# Redesigning a nanobody against a bacterial MPN domain, mutation by mutation

The target is an MPN domain-containing protein from *Deinococcus*, and the sequence below may be one domain of a longer protein. MPN domains are a widespread fold, and some members are metal-dependent proteases that remove ubiquitin.

Target sequence: MILRIPEVLWKELWSHAFRDAPRECVGLLAGNGNLVQAVYPLINVAHDPTRQYFADPQRLVRAMKVMQSEGMELLGIYHSHPNGPSVPSMTDVRNAEYDVPYLILNLRDAEVGAYLLPSKEQVDVQVA

The binder is a nanobody, a single antibody domain that makes most of its contacts through three loops, CDR1 to CDR3. Numbering here runs sequentially along each chain, not by an antibody scheme.

Starting nanobody: QVQLQESGGGLVQSGGSLRLSCAASRNILNFLMLGWYRQAPGNQRELVASILDDDYTKYVDSVKGRFTISRDIAENTVYLQMNSLNPEDTAVYYCKGVELSSSGIRAYWGKGTQVTVSS

Predicted structure:
């Protein structure tokens, strides 16, 4: 599986992650097929947001409705690890609810991994 | 290769001030993010302050109101002004820059400068 992200949206998701640091950021990737066409930044309302993420449910529902109204589908979910590796934690695996790639941004080392969860199958990300 | 070189560290008494400088070998406007991290013995390296390419600044709660990040485009340098220092600010301070590239994204780090705050 290959997920394609245009350069302008690639910048948008990394900018969101650095703006929120040291809190974990969270957001949605939307589009059609394997081409991302929009980024939906969400708000992390987790109890310990420097080590966890939990998307604000009202913002999540609103983003999903806008996505559907624009003829797009969910293609991925991203979140950041400000000081952790670009691999899923046990909590990430346990809490995964969507059958789409999870992108994990390692902010310290500027690395990204993308995975289907819970299997941890890797997904290729192409910046175009 | 991008090089980042810190200077301005040293020994200072509690309540004092220091100004750290980080000179870049490349135009600092090319970085998506420039920032300062610190690492005390036995701890992980942690973000202290950052400035994005749109001038958005961010600070960790423990330094808000005491530290100021800034940049001088003509001198190709990012600064950390540190006021009201206390012993808990003792650490090696690292400059970091992040660039977007055709292959994705890359981080560059300086070698670090020691800051020691005596009580």
């Amino acid at each position: 599986m290959i997920l394609r992200i245009p350069e302008v949206l690639w910048k948008e998701l990394w900018s969101h992650a650095f703006r929120d640091a040291p809190r974990e950021c969270v957001g949605l990737l939307a589009g059609n097929g394997n081409l991302v066409q929009a980024v939906y930044p969400l708000i992390n309302v987790a109890h310990d947001p420097t080590r966890q993420y939990f998307a604000d449910p009202q913002r999540l529902v609103r983003a999903m409705k806008v996505m559907q109204s624009e003829g797009m589908e969910l293609l991925g979910i991203y979140h950041s690890h400000p000081n952790g590796p670009s691999v899923p934690s046990m909590t990430d695996v346990r809490n995964a609810e969507y059958d789409v790639p999870y992108l994990i941004l390692n902010l310290r080392d500027a690395e990204v991994g993308a995975y289907l969860l819970p299997s941890k199958e890797q997904v290729d990300v192409q910046v175009a | 290769q991008v090089q980042l070189q810190e200077s301005g560290g040293g020994l200072v008494q509690s309540g004092g001030s220091l100004r750290l400088s980080c000179a870049a070998s490349r135009n600092i406007l090319n970085f998506l993010m420039l920032g300062w991290y610190r690492q005390a013995p036995g701890n992980q390296r942690e973000l202290v302050a950052s400035i994005l390419d749109d001038d958005y600044t961010k600070y960790v709660d423990s330094v808000k109101g005491r530290f100021t990040i800034s940049r001088d485009i003509a001198e190709n340098t990012v600064y950390l002004q540190m006021n009201s220092l206390n012993p808990e600010d003792t650490a090696v301070y690292y400059c970091k820059g992040v660039e977007l590239s055709s292959s994705g994204i890359r981080a560059y780090w300086g070698k670090g400068t020691q800051v020691t705050v005596s009580s």

Every structure and every verdict on binding below was computed; nothing was tested in the lab.

## The site

The nanobody sat against a target helix whose exposed face mixes aromatic residues (Trp10, Trp14, Phe18) with charged ones (Glu7, Lys11, Arg19). Around it lie the target's loops at Ala21 and Pro22, at Pro82 and Asn83, and at Leu107 to Asp109, plus strand residues Ala110 and Val127.

In the starting model, CDR1 covered the helix with Leu32 and Met33. CDR2 reached Lys11 and Arg19 with a pair of aspartates, Asp53 and Asp54, flanked by Leu52 and Tyr56. CDR3 spread from the helix to the loop at Leu107. Each mutation below was made on the baseline, meaning the best design up to that point.

## M33A

Met33 sits in CDR1, where it packed against the target's Phe18. The mutation trimmed it to a much smaller side chain.

This design was less likely to bind than the baseline, by the model, so the baseline stayed. Yet Ala33 still touched Phe18, and the binder's Lys58 even picked up a contact with the target's Arg19. The contacts don't explain the drop.

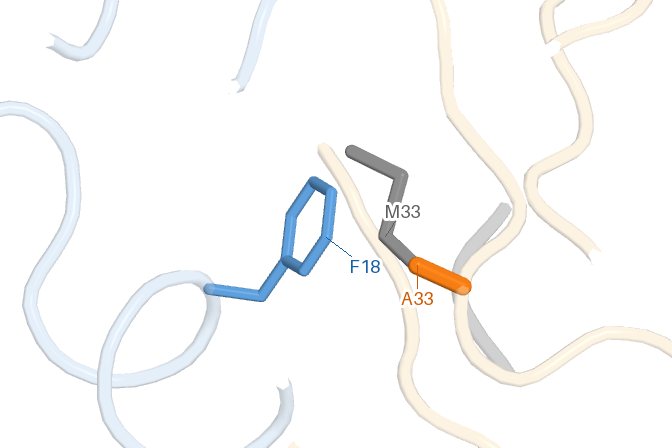
M33A in CDR1, with the old side chain in gray, the new one in orange and the target's Phe18 in blue. The close-ups each come from a single predicted structure, whose polar contacts are dashed; the text follows the consensus of the predictions, so the two can differ.

## L32K, Y56L and K58G

Leu32 in CDR1 lay across the target's Lys11, Trp14 and Phe18. In CDR2, Tyr56 packed on Arg19, while Lys58 only skimmed the stretch from Arg19 to Pro22.

The trio came out behind in the prediction, and the baseline was kept. Lys32 now met only Ser15, through a hydrogen bond and some packing. Leu56 held on to Arg19, Gly58 grazed Ala21, and the salt bridge between the binder's Asp53 and the target's Lys11 disappeared. New contacts from the binder's Tyr37 and Gln44 to the target's Arg108 did not make up the difference. A charged lysine is probably a poor substitute for leucine against an aromatic surface, though the three changes can't be separated.

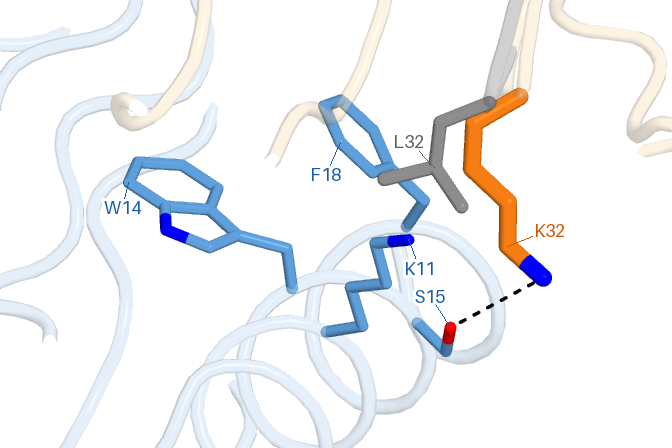
L32K in CDR1, near the target's Lys11, Trp14, Ser15 and Phe18.

## L52R, D53E and G104D

Leu52 packed on the target's Arg19, and its neighbor Asp53 formed a salt bridge with Lys11. In CDR3, Gly104 used its own backbone to hydrogen-bond to Trp10.

By the model, this design was far less likely to bind, and the baseline stood. The prediction no longer settled on one way of docking, so there are no new contacts to trust. One likely contributor is Arg52, which would bring a positive charge towards the target's positively charged Arg19.

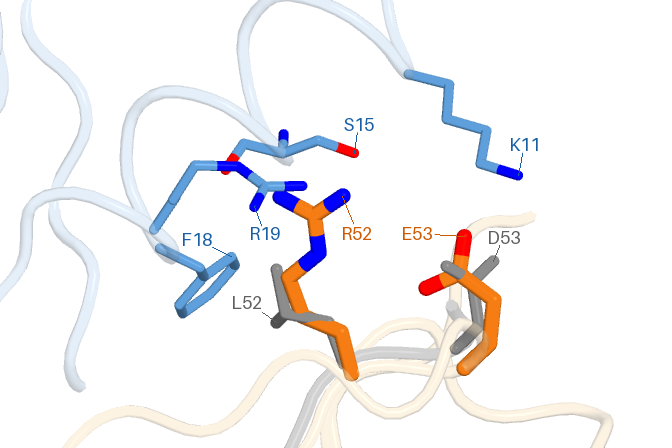
L52R and D53E laid onto the baseline's pose, near the target's Lys11, Ser15, Phe18 and Arg19.

## D53E, D54K and I105L

Here both CDR2 aspartates changed: Asp53, paired with the target's Lys11, and Asp54, paired with Arg19. In CDR3, Ile105 packed on Trp14 and Ala110.

The prediction put this design far behind the baseline, which remained in place. Again the docked position was too uncertain to read. D54K replaced a negative charge with a positive one opposite Arg19, which probably hurt, but its share of the loss is unknown.

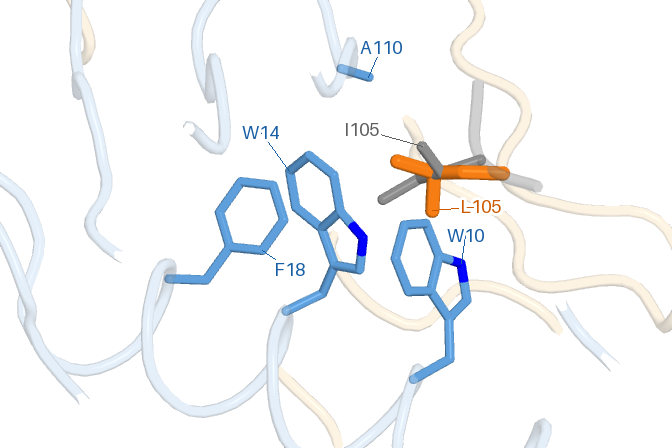
I105L in CDR3, near the target's Trp10, Trp14, Phe18 and Ala110.

## L52T, D54A and Y56K

All three of these CDR2 residues met the target's Arg19: Leu52 and Tyr56 by packing, Asp54 through its salt bridge.

Binding became far less likely in the model, and the baseline was unchanged. No dependable pose emerged. Ala54 cannot form a salt bridge and Lys56 carries the same charge as Arg19, so a weakened hold on that arginine is a reasonable inference.

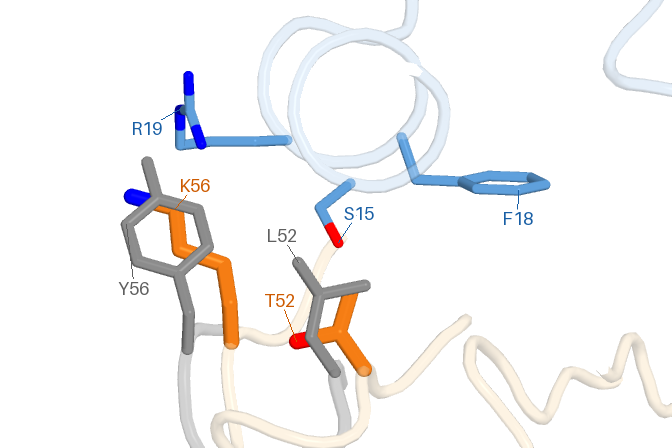
L52T and Y56K in CDR2, near the target's Ser15, Phe18 and Arg19.

## Y56L, K58N and S103P

Tyr56 packed on the target's Arg19, Lys58 made only glancing contact nearby, and Ser103 in CDR3 touched nothing steadily.

This design came out ahead in the prediction and became the new baseline. Leu56 kept the contact with Arg19. Asn58 packed on Ala21, and its side chain hydrogen-bonded to the target's backbone at Phe18, Arg19 and Ala21. Pro103 packed on Val127. Framework residues Tyr37, Glu46 and Leu47 also gained contacts, with Arg108, Asn83 and Pro22 respectively, while Leu32 let go of Lys11. Asparagine's short polar side chain is well suited to bonding with exposed backbone, which may have helped, but the gain belongs to the trio.

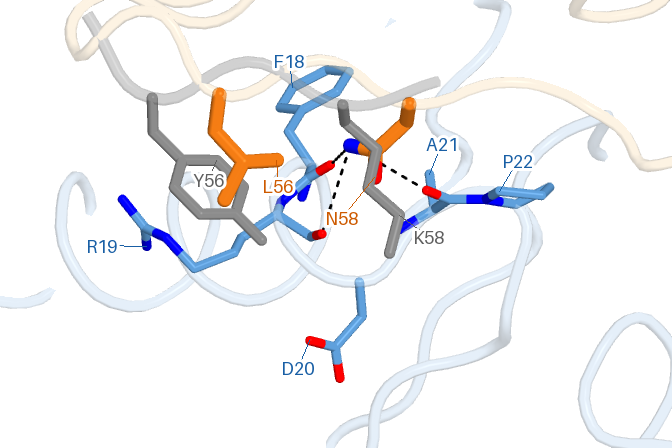
K58N and Y56L in CDR2, near the target's Phe18, Arg19, Asp20, Ala21 and Pro22.

## M33A, a second time

The same CDR1 mutation was now made on the new baseline, where Met33 still packed on the target's Phe18.

This time the model rated the design more likely to bind, and Ala33 was carried forward. Its listed contact was the same as methionine's, with Phe18. Since the contacts look alike in both attempts, they can't explain the reversal. The altered surroundings, with Leu56, Asn58 and Pro103 in place, presumably matter.

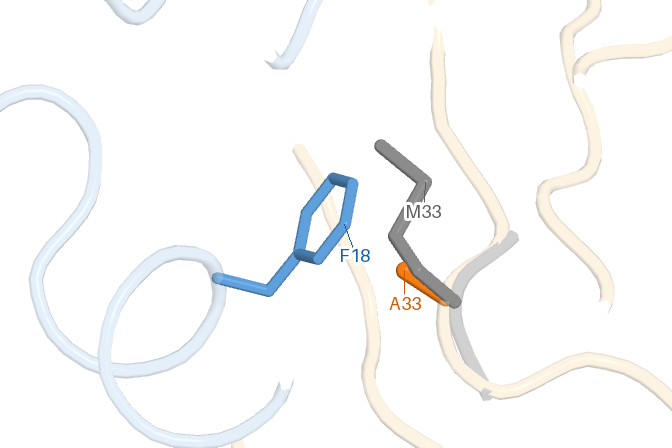
M33A on the newer baseline, near the target's Phe18.

## L52F, D54N and R106K

Leu52 now packed on both Phe18 and Arg19 of the target, and Asp54 still held its salt bridge with Arg19. Arg106 in CDR3 came close to Ala110 without much contact.

The design fell far behind in the prediction, so the baseline survived. The model found no docking it could stand behind. Asparagine is close to aspartate in size but lacks its charge, so losing the salt bridge with Arg19 is a plausible part of the cause.

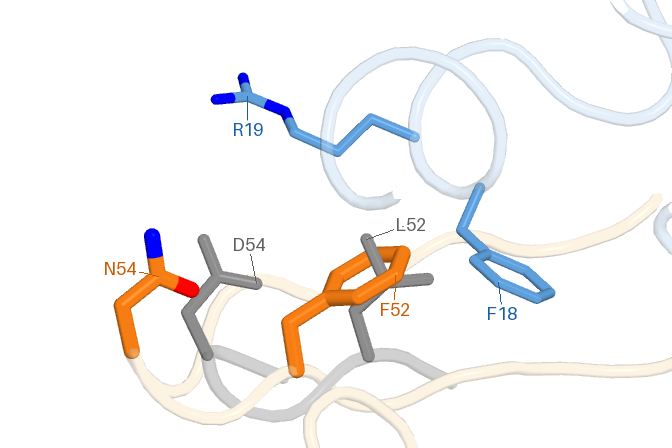
L52F and D54N in CDR2, near the target's Phe18 and Arg19.

## Y59E, L100A and R106K

Tyr59 at the edge of CDR2 just brushed the target's Pro22. Leu100 in CDR3 packed on Lys11 and Trp14, and Arg106 lay near Ala110.

Predicted binding was again far less likely, and the baseline held. With no reliable pose, the new contacts are unknown. Alanine offers much less greasy surface than leucine to cover Trp14, which may have contributed. The other two mutations can't be cleared, and R106K had also been part of the preceding design.

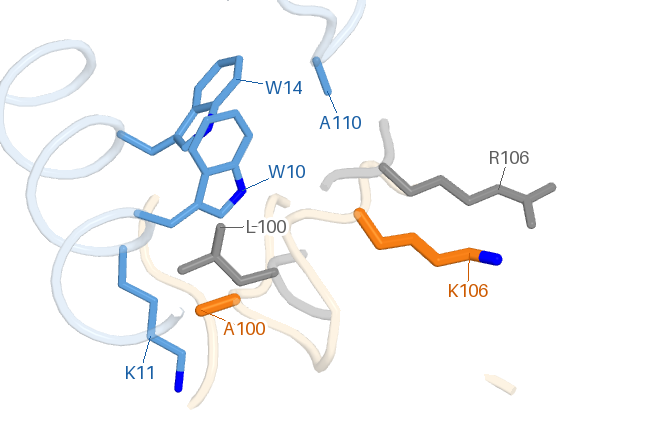
L100A and R106K in CDR3, near the target's Trp10, Lys11, Trp14 and Ala110.

## K96V, S102Y and G104A

These mutations all fell in CDR3. The side chain of Lys96 hydrogen-bonded to the target's backbone at Leu107 and Arg108, Ser102 hydrogen-bonded to Glu7, and the backbone of Gly104 did so to Trp10.

The model saw practically no difference, and the baseline was retained. Val96 lost its hold on the target, and Ala104 was left merely close to Trp10. Tyr102, however, packed on Glu7, Val127 and Ala128, and Tyr37 gained hydrogen bonds to the backbone of Pro82 and Arg108. The gains may simply have offset the losses.

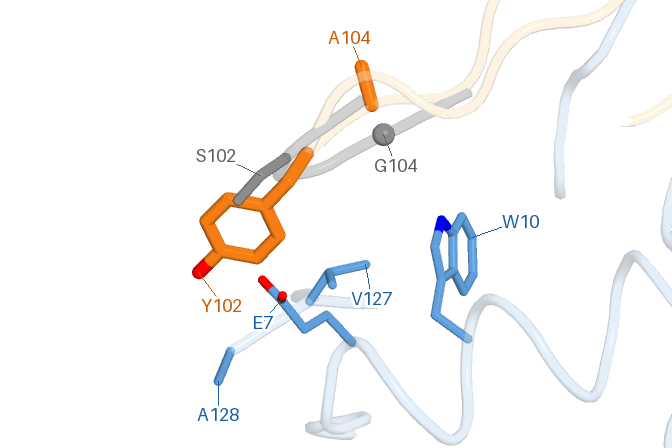
S102Y and G104A in CDR3, near the target's Glu7, Trp10, Val127 and Ala128.

## D53N, K96Y and L100F

By this stage Asp53 had no steady contact with the target. Lys96 still bonded to the backbone at Leu107 and Arg108, and Leu100 packed on Lys11 and Trp14.

This design was more likely to bind, by the model, and replaced the baseline. Tyr96 kept a side-chain hydrogen bond to the backbone of Leu107 and added packing on Phe18 and Arg108. Phe100 covered the same pair as leucine had, and Asn53 remained without a steady contact. Gly104 lost its bond to Trp10. Tyrosine can both pack and hydrogen-bond, which probably suits this mixed spot, but the credit is shared among the three.

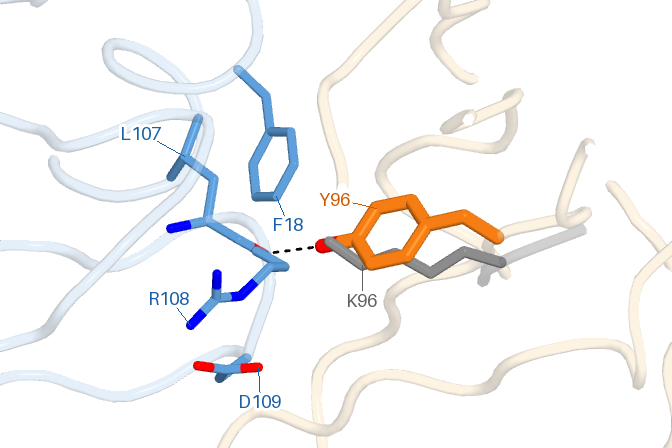
K96Y in CDR3, near the target's Phe18, Leu107, Arg108 and Asp109.

## L56V

Leu56 packed on the target's Arg19, and this single mutation shortened it.

The prediction barely moved, so the baseline stayed. Val56 made only slight contact with Arg19, which suggests that packing from this position adds little to the predicted binding.

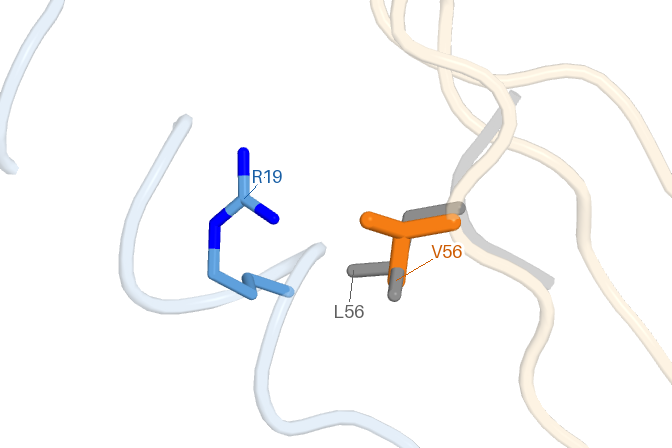
L56V in CDR2, near the target's Arg19.

## S102G

Ser102 hydrogen-bonded to the target's Glu7. Glycine has no side chain with which to replace that bond.

Even so, the two designs were level in the model, and the baseline was kept. Gly102 only brushed Glu7 and Lys11, while the backbone of Pro103 gained a hydrogen bond to Trp10. That new bond may have compensated, or the old one may have mattered little.

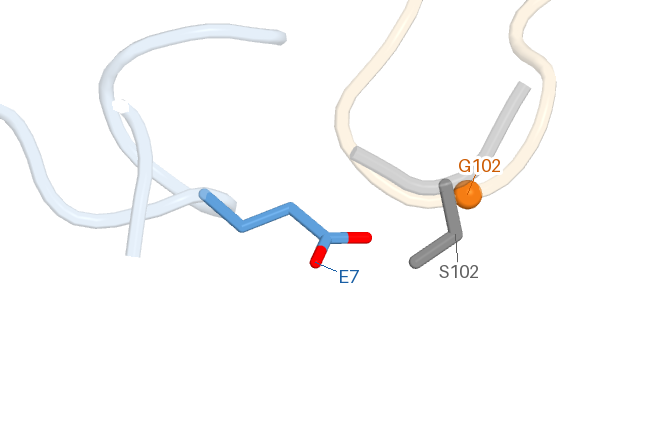
S102G in CDR3, near the target's Glu7.

## N58E, Y59R and S102R

Asn58 held the target's backbone at Phe18, Arg19 and Ala21, Tyr59 skimmed Pro22, and Ser102 bonded to Glu7.

The trio was less likely to bind, by the model, and was not carried forward. None of the three new side chains found a steady partner. Leu56 also lost Arg19, and Pro103 lost Val127. Giving up Asn58's hydrogen bonds is a likely part of the cost, though not a proven one.

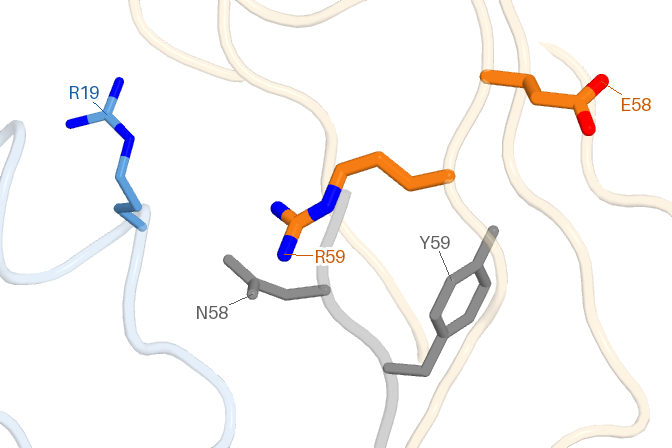
N58E and Y59R, with the old binder laid onto the new pose, near the target's Arg19.

## Y59V

Tyr59 made only marginal contact with the target's Pro22, and here it changed alone.

The outcome was a near tie, leaving the baseline as it was. Val59 was just as marginal. Some neighboring contacts shifted: Gln44 and Val60 gained Arg108 and Pro22, while Leu47 lost Ala21 and Asn58 lost its bond at Phe18. A side chain that hardly meets the target probably has little to lose.

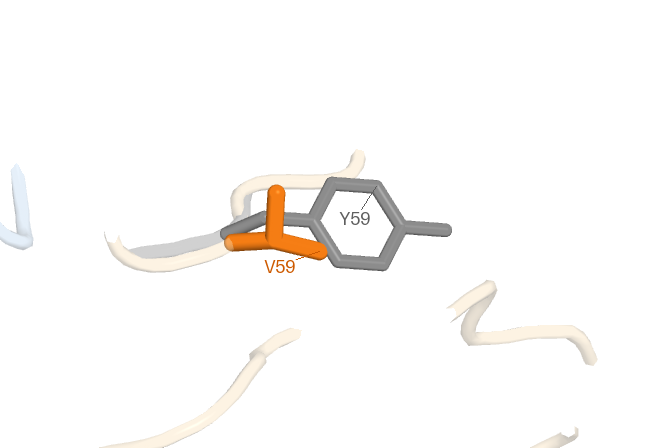
Y59V in CDR2, where no target residue is close enough to be drawn.

## L56M

Leu56, packed on the target's Arg19, was exchanged for another flexible, greasy side chain.

Neither design pulled ahead in the prediction, and the baseline remained. Met56 still packed on Arg19, as might be expected from two hydrophobic residues of similar size.

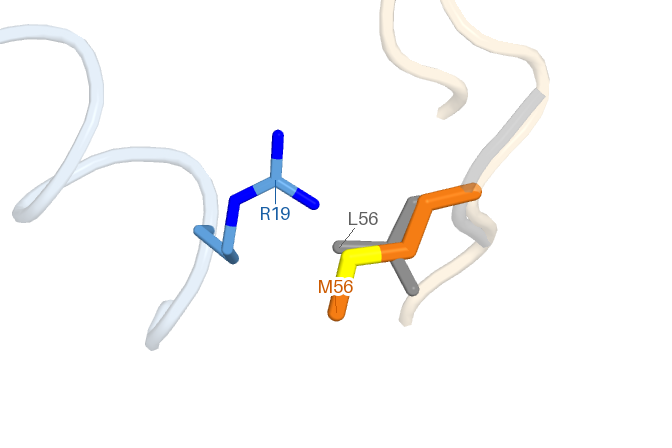
L56M in CDR2, near the target's Arg19.

## The best design

The overall best was the design that introduced D53N, K96Y and L100F on top of M33A, Y56L, K58N and S103P. The model rated it far more likely to bind than the starting nanobody, with a confident predicted interface.

Final nanobody: QVQLQESGGGLVQSGGSLRLSCAASRNILNFLALGWYRQAPGNQRELVASILNDDLTNYVDSVKGRFTISRDIAENTVYLQMNSLNPEDTAVYYCYGVEFSSPGIRAYWGKGTQVTVSS

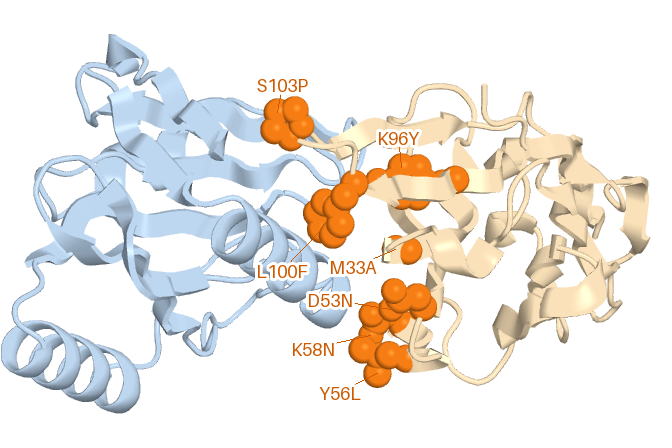
The whole final complex, with the target in pale blue, the binder in pale orange and the side chains that differ from the start as orange spheres.

## What this target wants from a binder

The predictions favor a binder that covers the aromatic helix face with hydrophobic side chains and answers Arg19 with a negative charge. Leucine at 32 and 52, a large hydrophobic residue at 100 and isoleucine at 105 fill the first role, and Asp54 fills the second. Designs that replaced Leu52 or Asp54 all fell far behind, but always with other mutations alongside, so these positions are strong suspects, not proven anchors.

Position 58 favors asparagine, whose side chain can hold the target's backbone near Arg19; glycine and glutamate there both appeared in losing groups. Position 96 seems to suit tyrosine, which packs and hydrogen-bonds, although valine there was part of a design that tied. Proline at 103 is a reasonable choice beside Val127, again on shared evidence.

Other positions look forgiving. Leucine, valine and methionine were interchangeable at 56, as were tyrosine and valine at 59 and serine and glycine at 102. Alanine at 33 depended on its surroundings, so a mutation that fails once may merit another try after the interface changes.

What the predictions advise against is adding positive charge beside Arg19 or Lys11, removing the charge of Asp54, or shrinking the side chain at 100. Each of those warnings rests on mutations made in groups, and testing them one at a time would show which truly matter.